Client: The target is a GIY-YIG domain-containing protein from Bacillota.

Its sequence: MRYEEKIKIAKESGITIPEGILNKNIVGIYEFFKIKGNEEFCFYIGKSTDIVYRLLGSSSGHIYMYINNNFSKTVPLKIKEYRDDGYDIKVKIIEVDYSDNSFSKAAHRLALVELQEIVKYQEMGQCQFQVPEGVGTNEEKFWTENYKKE

The starting nanobody: QLQLQESGPGLVKPSETLSLTCTVSGGSVSSPYYSSGWIRQPPGKGLEWIGHIYAFGSARYNPSLENRVTISVDTSKNQFSLKLSSVTAADTAVYYCARRSLYYYSGVPSLYRGQGTLVTVSS

Computed backbone of the complex, before any changes:
Amino acid sequence: MRYEEKIKIAKESGITIPEGILNKNIVGIYEFFKIKGNEEFCFYIGKSTDIVYRLLGSSSGHIYMYINNNFSKTVPLKIKEYRDDGYDIKVKIIEVDYSDNSFSKAAHRLALVELQEIVKYQEMGQCQFQVPEGVGTNEEKFWTENYKKE
Amino acid sequence: QLQLQESGPGLVKPSETLSLTCTVSGGSVSSPYYSSGWIRQPPGKGLEWIGHIYAFGSARYNPSLENRVTISVDTSKNQFSLKLSSVTAADTAVYYCARRSLYYYSGVPSLYRGQGTLVTVSS
């Protein structure tokens, strides 16, 4: 199935994807929102060096998995839950300049923009279930026992 | 509403440095949702991208100009600037400052551009 067909099916399934993303490789951040009326609520933010593949790729693309009735991963499952509950889904994309003379600088810039967006929405009470890469259940247990505020 | 205003000399002598400033109003030059840059249109020709700079200070330039061009940001004045060194008559053009949205979603214009300023390179 071609990407244009996947976008058409996604739109018919209540998922809005930005226009003009297929004729170039986009490195950056993707953001998922559930929509009711004019209210937008961010529920997931990720980064990729190939945004279109991350959303629509046949093996693990978040949106492709949803339209193919595969809910074995967190993001497709969340999309299903919100769609079943009457929300529309909107995707937003932030392009990040990945050009540099240092891979470490480019990679950290991409990671920094993702973290800035996650924190922005978490301060608004959104995007609450995400943790940084490498943070696991032991860290969460330690935090729950020693630092969690009631 | 985001607005852009070019300023600088309209006449520059050959071999000197062309220097232009763009003042941003209705938004921040520091916004990570935009890149800030310059384009030009020589007489009777199409638009030519000069370069742009991102909020984190990374800049990209047209390869044909990159050894002569610098784009910089002044966050305290909410401005960004263009310096083009060693100019010749071929650098005579209308120069536009521009900001491109890096944030893709419906209802947001992708490009904001100033009115343009003519710069003539002449003895």

Consultant: All the structures and binding effects we discuss are computed predictions, not measurements.

Client: Numbering each chain sequentially, the first mutant changes Y to I at position 104, in the binder's CDR3. The tyrosine rests against target P18, K24 and I93, hydrogen-bonds to K24 and E95, and pairs backbones with I93. Is the binder improved?

Consultant: It appears not; predicted binding worsens. The mutant cannot be placed reliably on the target, so its contacts are unknown. Isoleucine lacks both the broad ring and the hydroxyl, and either could matter.

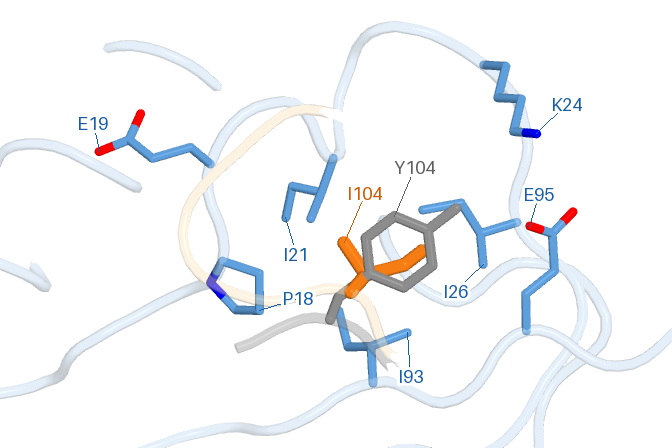
Y to I at position 104, with the old side chain gray, the new one orange, and target residues including P18, K24, I93 and E95 blue. The close-ups each come from a single predicted structure, whose polar contacts are dashed; the text goes by what most predictions agree on, which may be fewer bonds.

Client: In CDR1, Y33 lies against target I94 and E117 and hydrogen-bonds to E117. Would the binder bind better or worse after Y to H at position 33?

Consultant: Worse, by the prediction. No dependable bound arrangement emerges, but the shorter histidine may struggle to cover I94 while reaching E117.

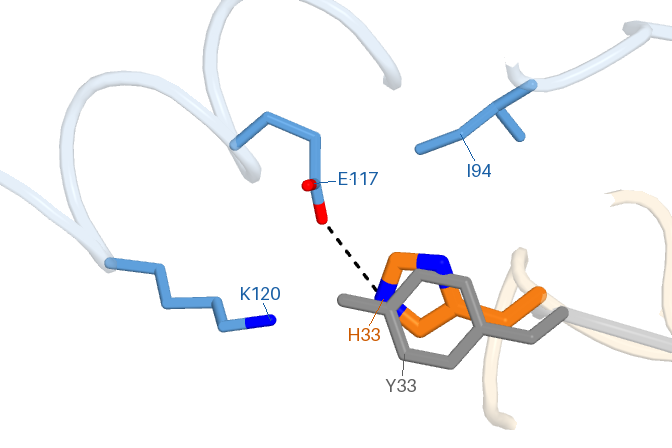
Y to H at position 33, near target I94, E117 and K120.

Client: F56 in CDR2 leans on target R109. State whether F to M at position 56 is favourable or unfavourable for binding.

Consultant: Favourable, as modelled, and this mutant becomes the current lead. Methionine only grazes R109, so the contacts don't explain the gain. A flexible chain may suit this helical surface better than a rigid ring.

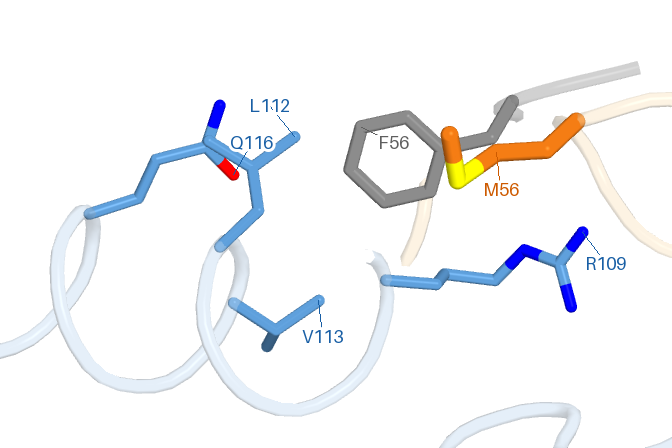
F to M at position 56, beside target R109, L112, V113 and Q116.

Client: Y105 in CDR3 sits against target K92. Is Y to D at position 105 deleterious to binding?

Consultant: No; it is predicted to be advantageous, and it joins M56 in the current lead. Aspartate stays against K92 and forms salt bridges with target K90 and K92, so matching their positive charge is the likely benefit. Elsewhere, binder Y54 and S106 gain hydrogen bonds to target E95 and E19 respectively, and binder Y104 meets target I21.

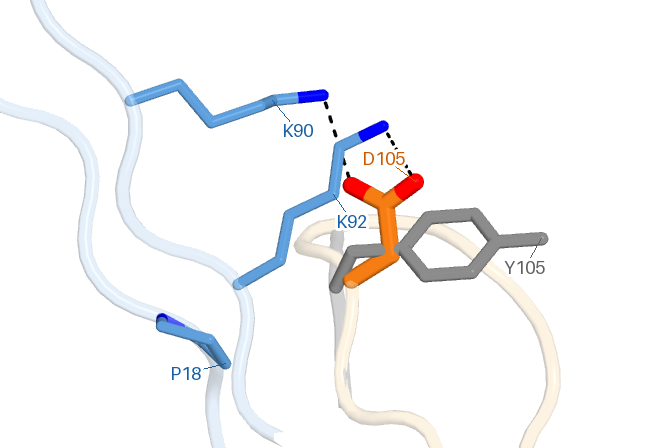
Y to D at position 105, with target P18, K90 and K92.

Client: L102 in CDR3 rests on target E95, and their backbones share a hydrogen bond. Does L to I at position 102 render the binder less effective?

Consultant: Yes, it is expected to bind less well than the current lead. Isoleucine keeps both interactions, but binder S106 and G107 lose their hydrogen bonds to target E19. Branching next to the backbone may disturb how the rest of the loop lies.

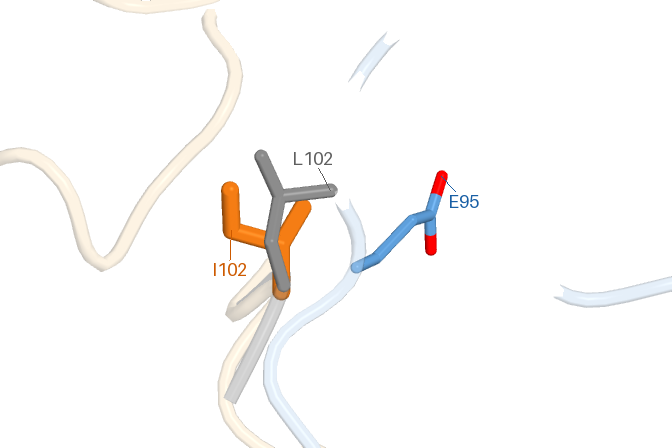
L to I at position 102, next to target E95.

Client: S106 in CDR3 hydrogen-bonds to target E19. Is the current lead improved by S to T at position 106?

Consultant: It appears not; predicted binding hardly changes, so serine stays. Threonine pairs backbones with target E19 and hydrogen-bonds to K90. Binder M56 gains contact with target L112, while binder G107 loses its bond to E19. These exchanges plausibly cancel out.

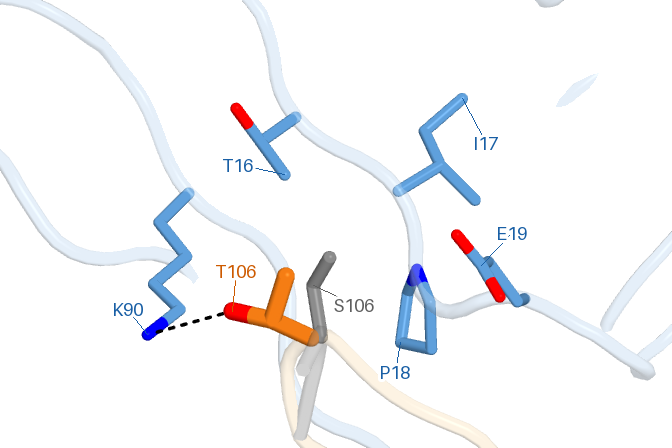
S to T at position 106, among target T16, I17, P18, E19 and K90.

Client: In the current lead, Y104 touches target P18, I21, I26 and I93, with the same hydrogen bonds as at the start. Would this binder bind better or worse after Y to I at position 104?

Consultant: Worse, according to the model. Isoleucine keeps P18 and I93, including the backbone pairing, but loses I21, I26 and the bonds to K24 and E95. Binder S106 and G107 also lose their bonds to target E19, although binder Y33 gains packing against target E117. This site seems to need tyrosine's reach and polar tip, beyond simple hydrophobicity.

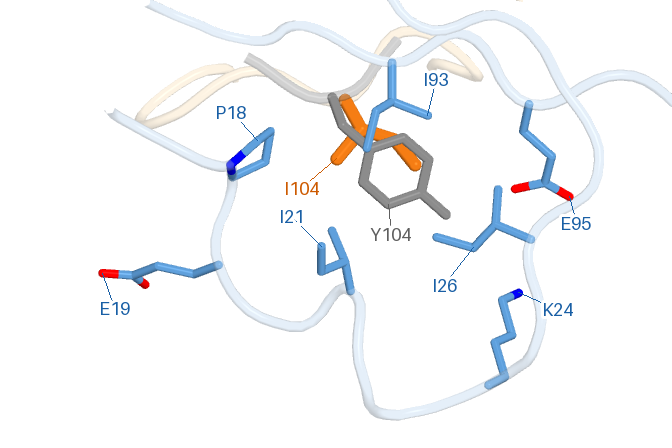
Y to I at position 104, amid target P18, I21, K24, I26, I93 and E95.

Client: M56 in CDR2 just brushes target R109. Is M to D at position 56 favourable or unfavourable?

Consultant: Strongly unfavourable in the prediction, with no trustworthy placement of the binder. One might expect a salt bridge to R109, but target D97 is also nearby and could repel aspartate. Both phenylalanine and methionine fare better, suggesting that this position prefers a nonpolar side chain.

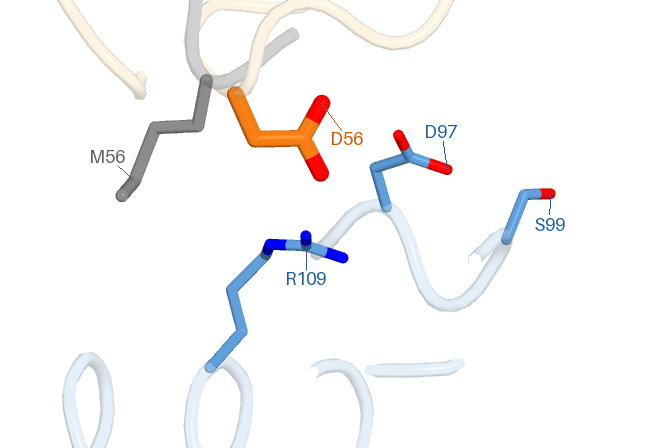
M to D at position 56, laid onto the earlier design's pose, with target D97, S99 and R109.

Client: R100 in CDR3 forms a salt bridge with target E95 but lies near the target's positively charged K24. Is R to T at position 100 deleterious?

Consultant: Yes, predicted binding is far worse. Threonine makes no lasting contact, and the binder shifts. Binder Y54 and S106 lose their bonds to target E95 and E19, and binder Y104 leaves target I21. The salt bridge probably helps position the binder, outweighing any repulsion from K24.

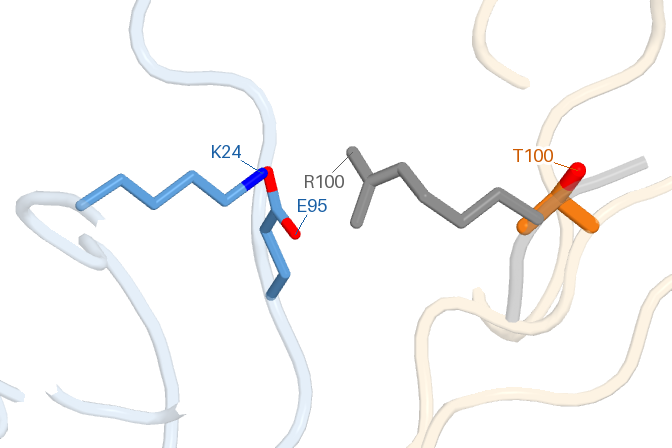
R to T at position 100, near target K24 and E95.

Client: G107 in CDR3 hydrogen-bonds to target E19 through its backbone. Does G to K at position 107 make the binder less effective?

Consultant: No; it should be about equally effective, and glycine is retained. Lysine only skims E19, forming no salt bridge. Binder S106 switches to a backbone pairing with E19, and binder V108 and Y33 settle against target E19 and E117 respectively. The contacts seem to rearrange without net benefit.

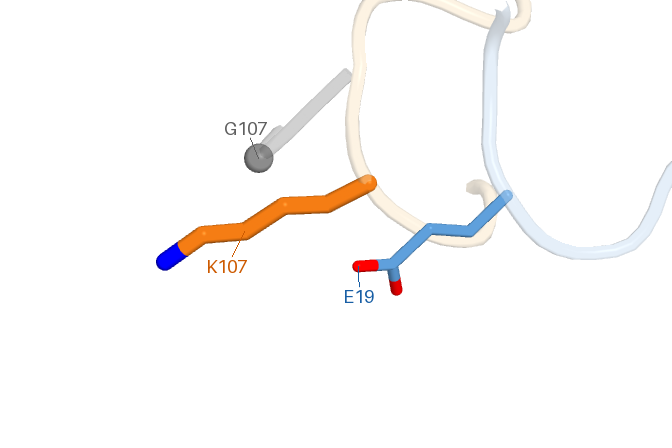
G to K at position 107, beside target E19.

Client: Y33 in CDR1 currently touches target I94 and hydrogen-bonds to E117. Is the binder improved by Y to V at position 33?

Consultant: It appears not; computed binding worsens. Valine has no persistent contact with the target, presumably because it is too short to span the gap.

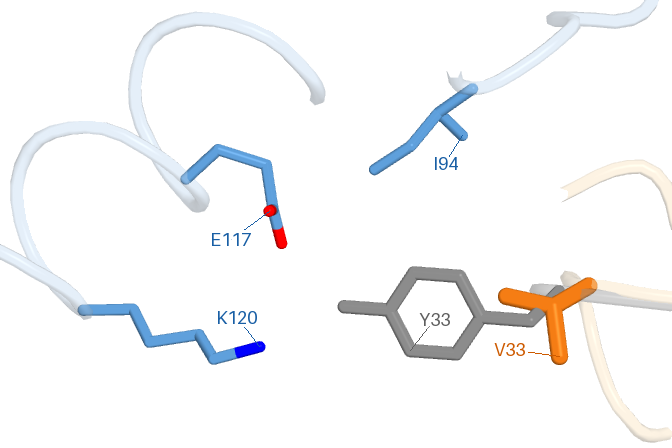
Y to V at position 33, with target I94, E117 and K120.

Client: Its CDR1 neighbour P32 makes no stable target contact. Would binding be better or worse after P to I at position 32?

Consultant: Better, as predicted, so I32 joins M56 and D105 in the current lead. Isoleucine lightly touches target V113, Q116 and E117. Binder Y33 gains packing against E117 and a hydrogen bond to target K120, and binder M56 reaches target L112. The bonds from binder Y54 to target E95, and from binder S106 and G107 to target E19, are lost. Replacing the rigid proline may let CDR1 sit better against the helix.

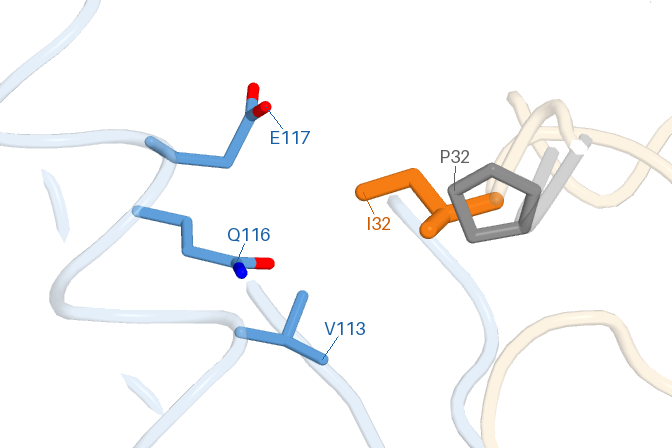
P to I at position 32, alongside target V113, Q116 and E117.

Client: A59 in CDR2 has no regular contact with the target. State whether A to T at position 59 is favourable or unfavourable.

Consultant: Neither; it looks neutral in the model, and alanine stays. Threonine doesn't engage the target either, which probably explains the indifference, although the hydrogen bond from binder Y103 to target E31 drops out.

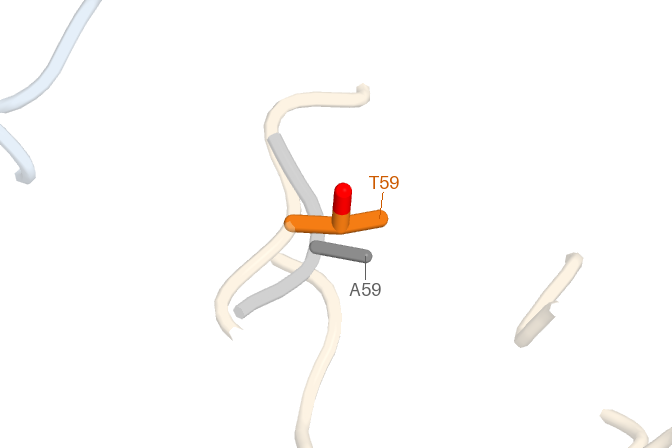
A to T at position 59, with no target residue close enough to be drawn.

Client: Y54 in CDR2 lies against target D97. Is Y to T at position 54 deleterious?

Consultant: No, it is predicted to be neutral, and the current lead stands. The much smaller threonine still contacts D97, so the ring seems dispensable here.

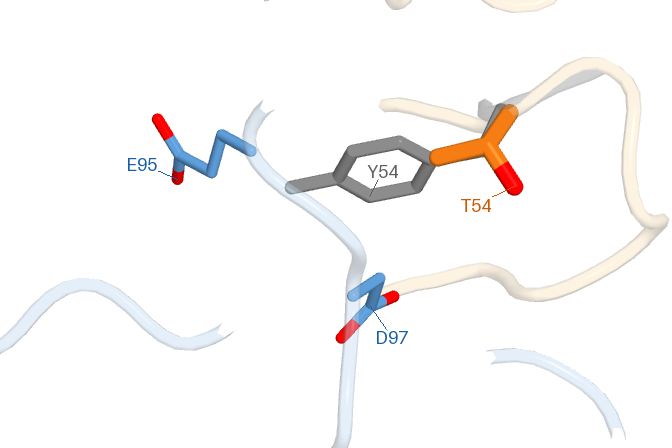
Y to T at position 54, near target E95 and D97.

Client: L102 in CDR3 still has its packing and backbone bond with target E95. Does L to H at position 102 render the binder less effective?

Consultant: Yes, less effective in the prediction. Histidine preserves the backbone bond but loses the packing. Taken with the isoleucine mutant, this suggests that leucine's particular shape matters.

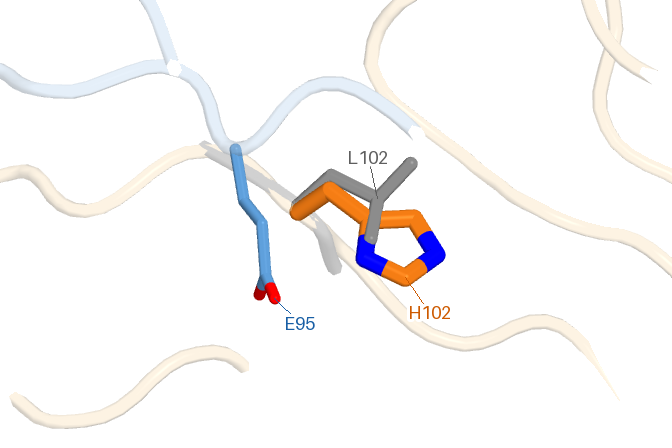
L to H at position 102, beside target E95.

Client: Returning to binder Y54 and its contact with target D97, is the current lead improved by Y to F at position 54?

Consultant: It appears not; modelled binding is similar, so tyrosine remains. Phenylalanine rests on D97 too, and the hydroxyl apparently adds little.

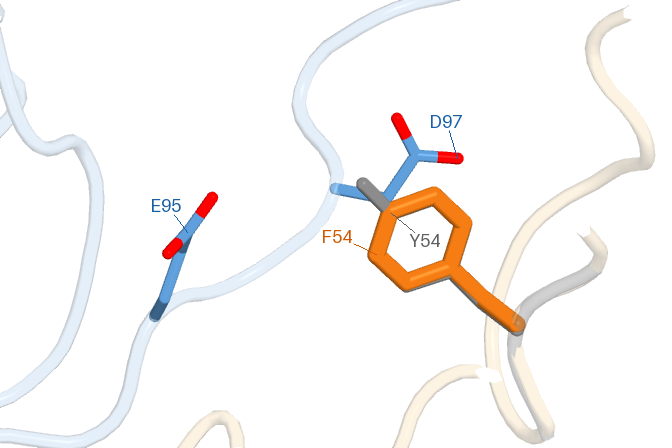
Y to F at position 54, with target E95 and D97.

Client: Y103 in CDR3 lies across target K92 and I94 and hydrogen-bonds to E31. Would the binder do better or worse after Y to F at position 103?

Consultant: Far worse, the prediction says. The ring still meets K92 and I94, but without the hydroxyl the E31 bond is gone. That is the likely cause, though perhaps not the whole story, since the neutral mutation at position 59 also loses this bond.

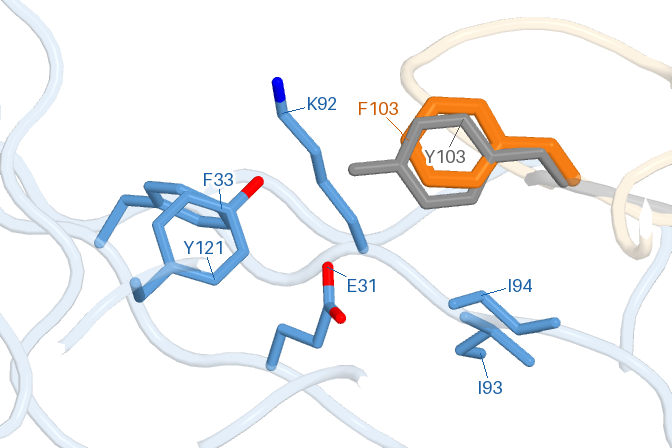
Y to F at position 103, among target E31, F33, K92, I94 and Y121.

Client: Y33 in CDR1 now rests on target I94 and E117 and hydrogen-bonds to E117 and K120. Is Y to L at position 33 favourable or unfavourable?

Consultant: Unfavourable, by a large predicted margin. Leucine keeps only the I94 contact, and binder Y103 trades its bond with target E31 for one with K92. Like histidine and valine, leucine probably cannot both cover I94 and reach the helix's charged residues.

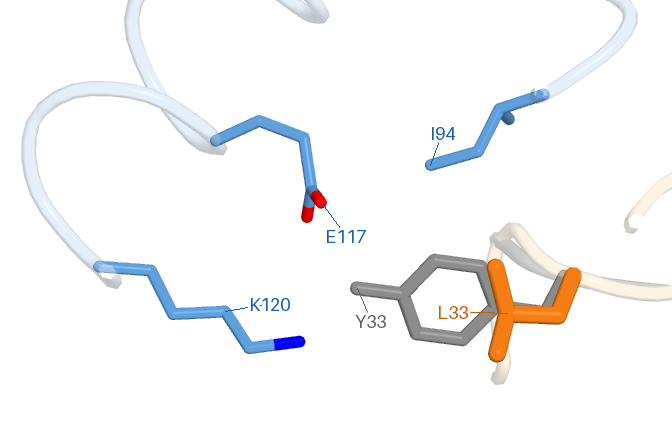
Y to L at position 33, beside target I94, E117 and K120.

Client: Which design comes out best overall?

Consultant: The one combining P to I at position 32, F to M at position 56 and Y to D at position 105. It is predicted to bind far better than the start, and its interface is modelled with confidence.

Its sequence: QLQLQESGPGLVKPSETLSLTCTVSGGSVSSIYYSSGWIRQPPGKGLEWIGHIYAMGSARYNPSLENRVTISVDTSKNQFSLKLSSVTAADTAVYYCARRSLYYDSGVPSLYRGQGTLVTVSS

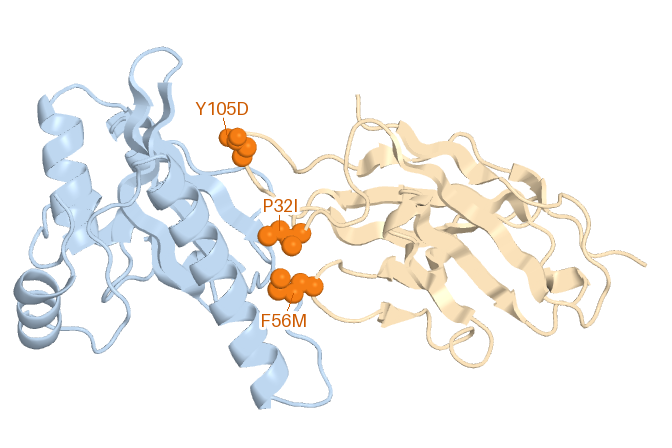
The whole final complex, with the target pale blue, the binder pale orange, and the side chains that differ from the start as orange spheres.

Client: What does this target want from a binder?

Consultant: The predictions favour a CDR3 that runs along the target's strand, with binder L102 and Y104 pairing backbones with target E95 and I93. Complementary charges flank that stretch: binder R100 for target E95, and binder D105 for target K90 and K92. They also favour tyrosine where both ring and hydroxyl find partners. Binder Y103 covers target K92 and I94 and bonds to E31, binder Y104 nestles among target P18, I26 and I93 and bonds to E95, and binder Y33 links target I94 to E117 and K120.

Facing the helix, the preferred binder residues are nonpolar: isoleucine at 32, and methionine at 56, which in the final design lies against target R109, L112 and V113. Binder positions 54, 59, 106 and 107 tolerate the mutations tried without gaining from them. The predictions argue against aspartate at 56, replacing leucine at 102 with isoleucine or histidine, removing the charge at 100 or the hydroxyl at 103, and putting smaller side chains at 33 or 104.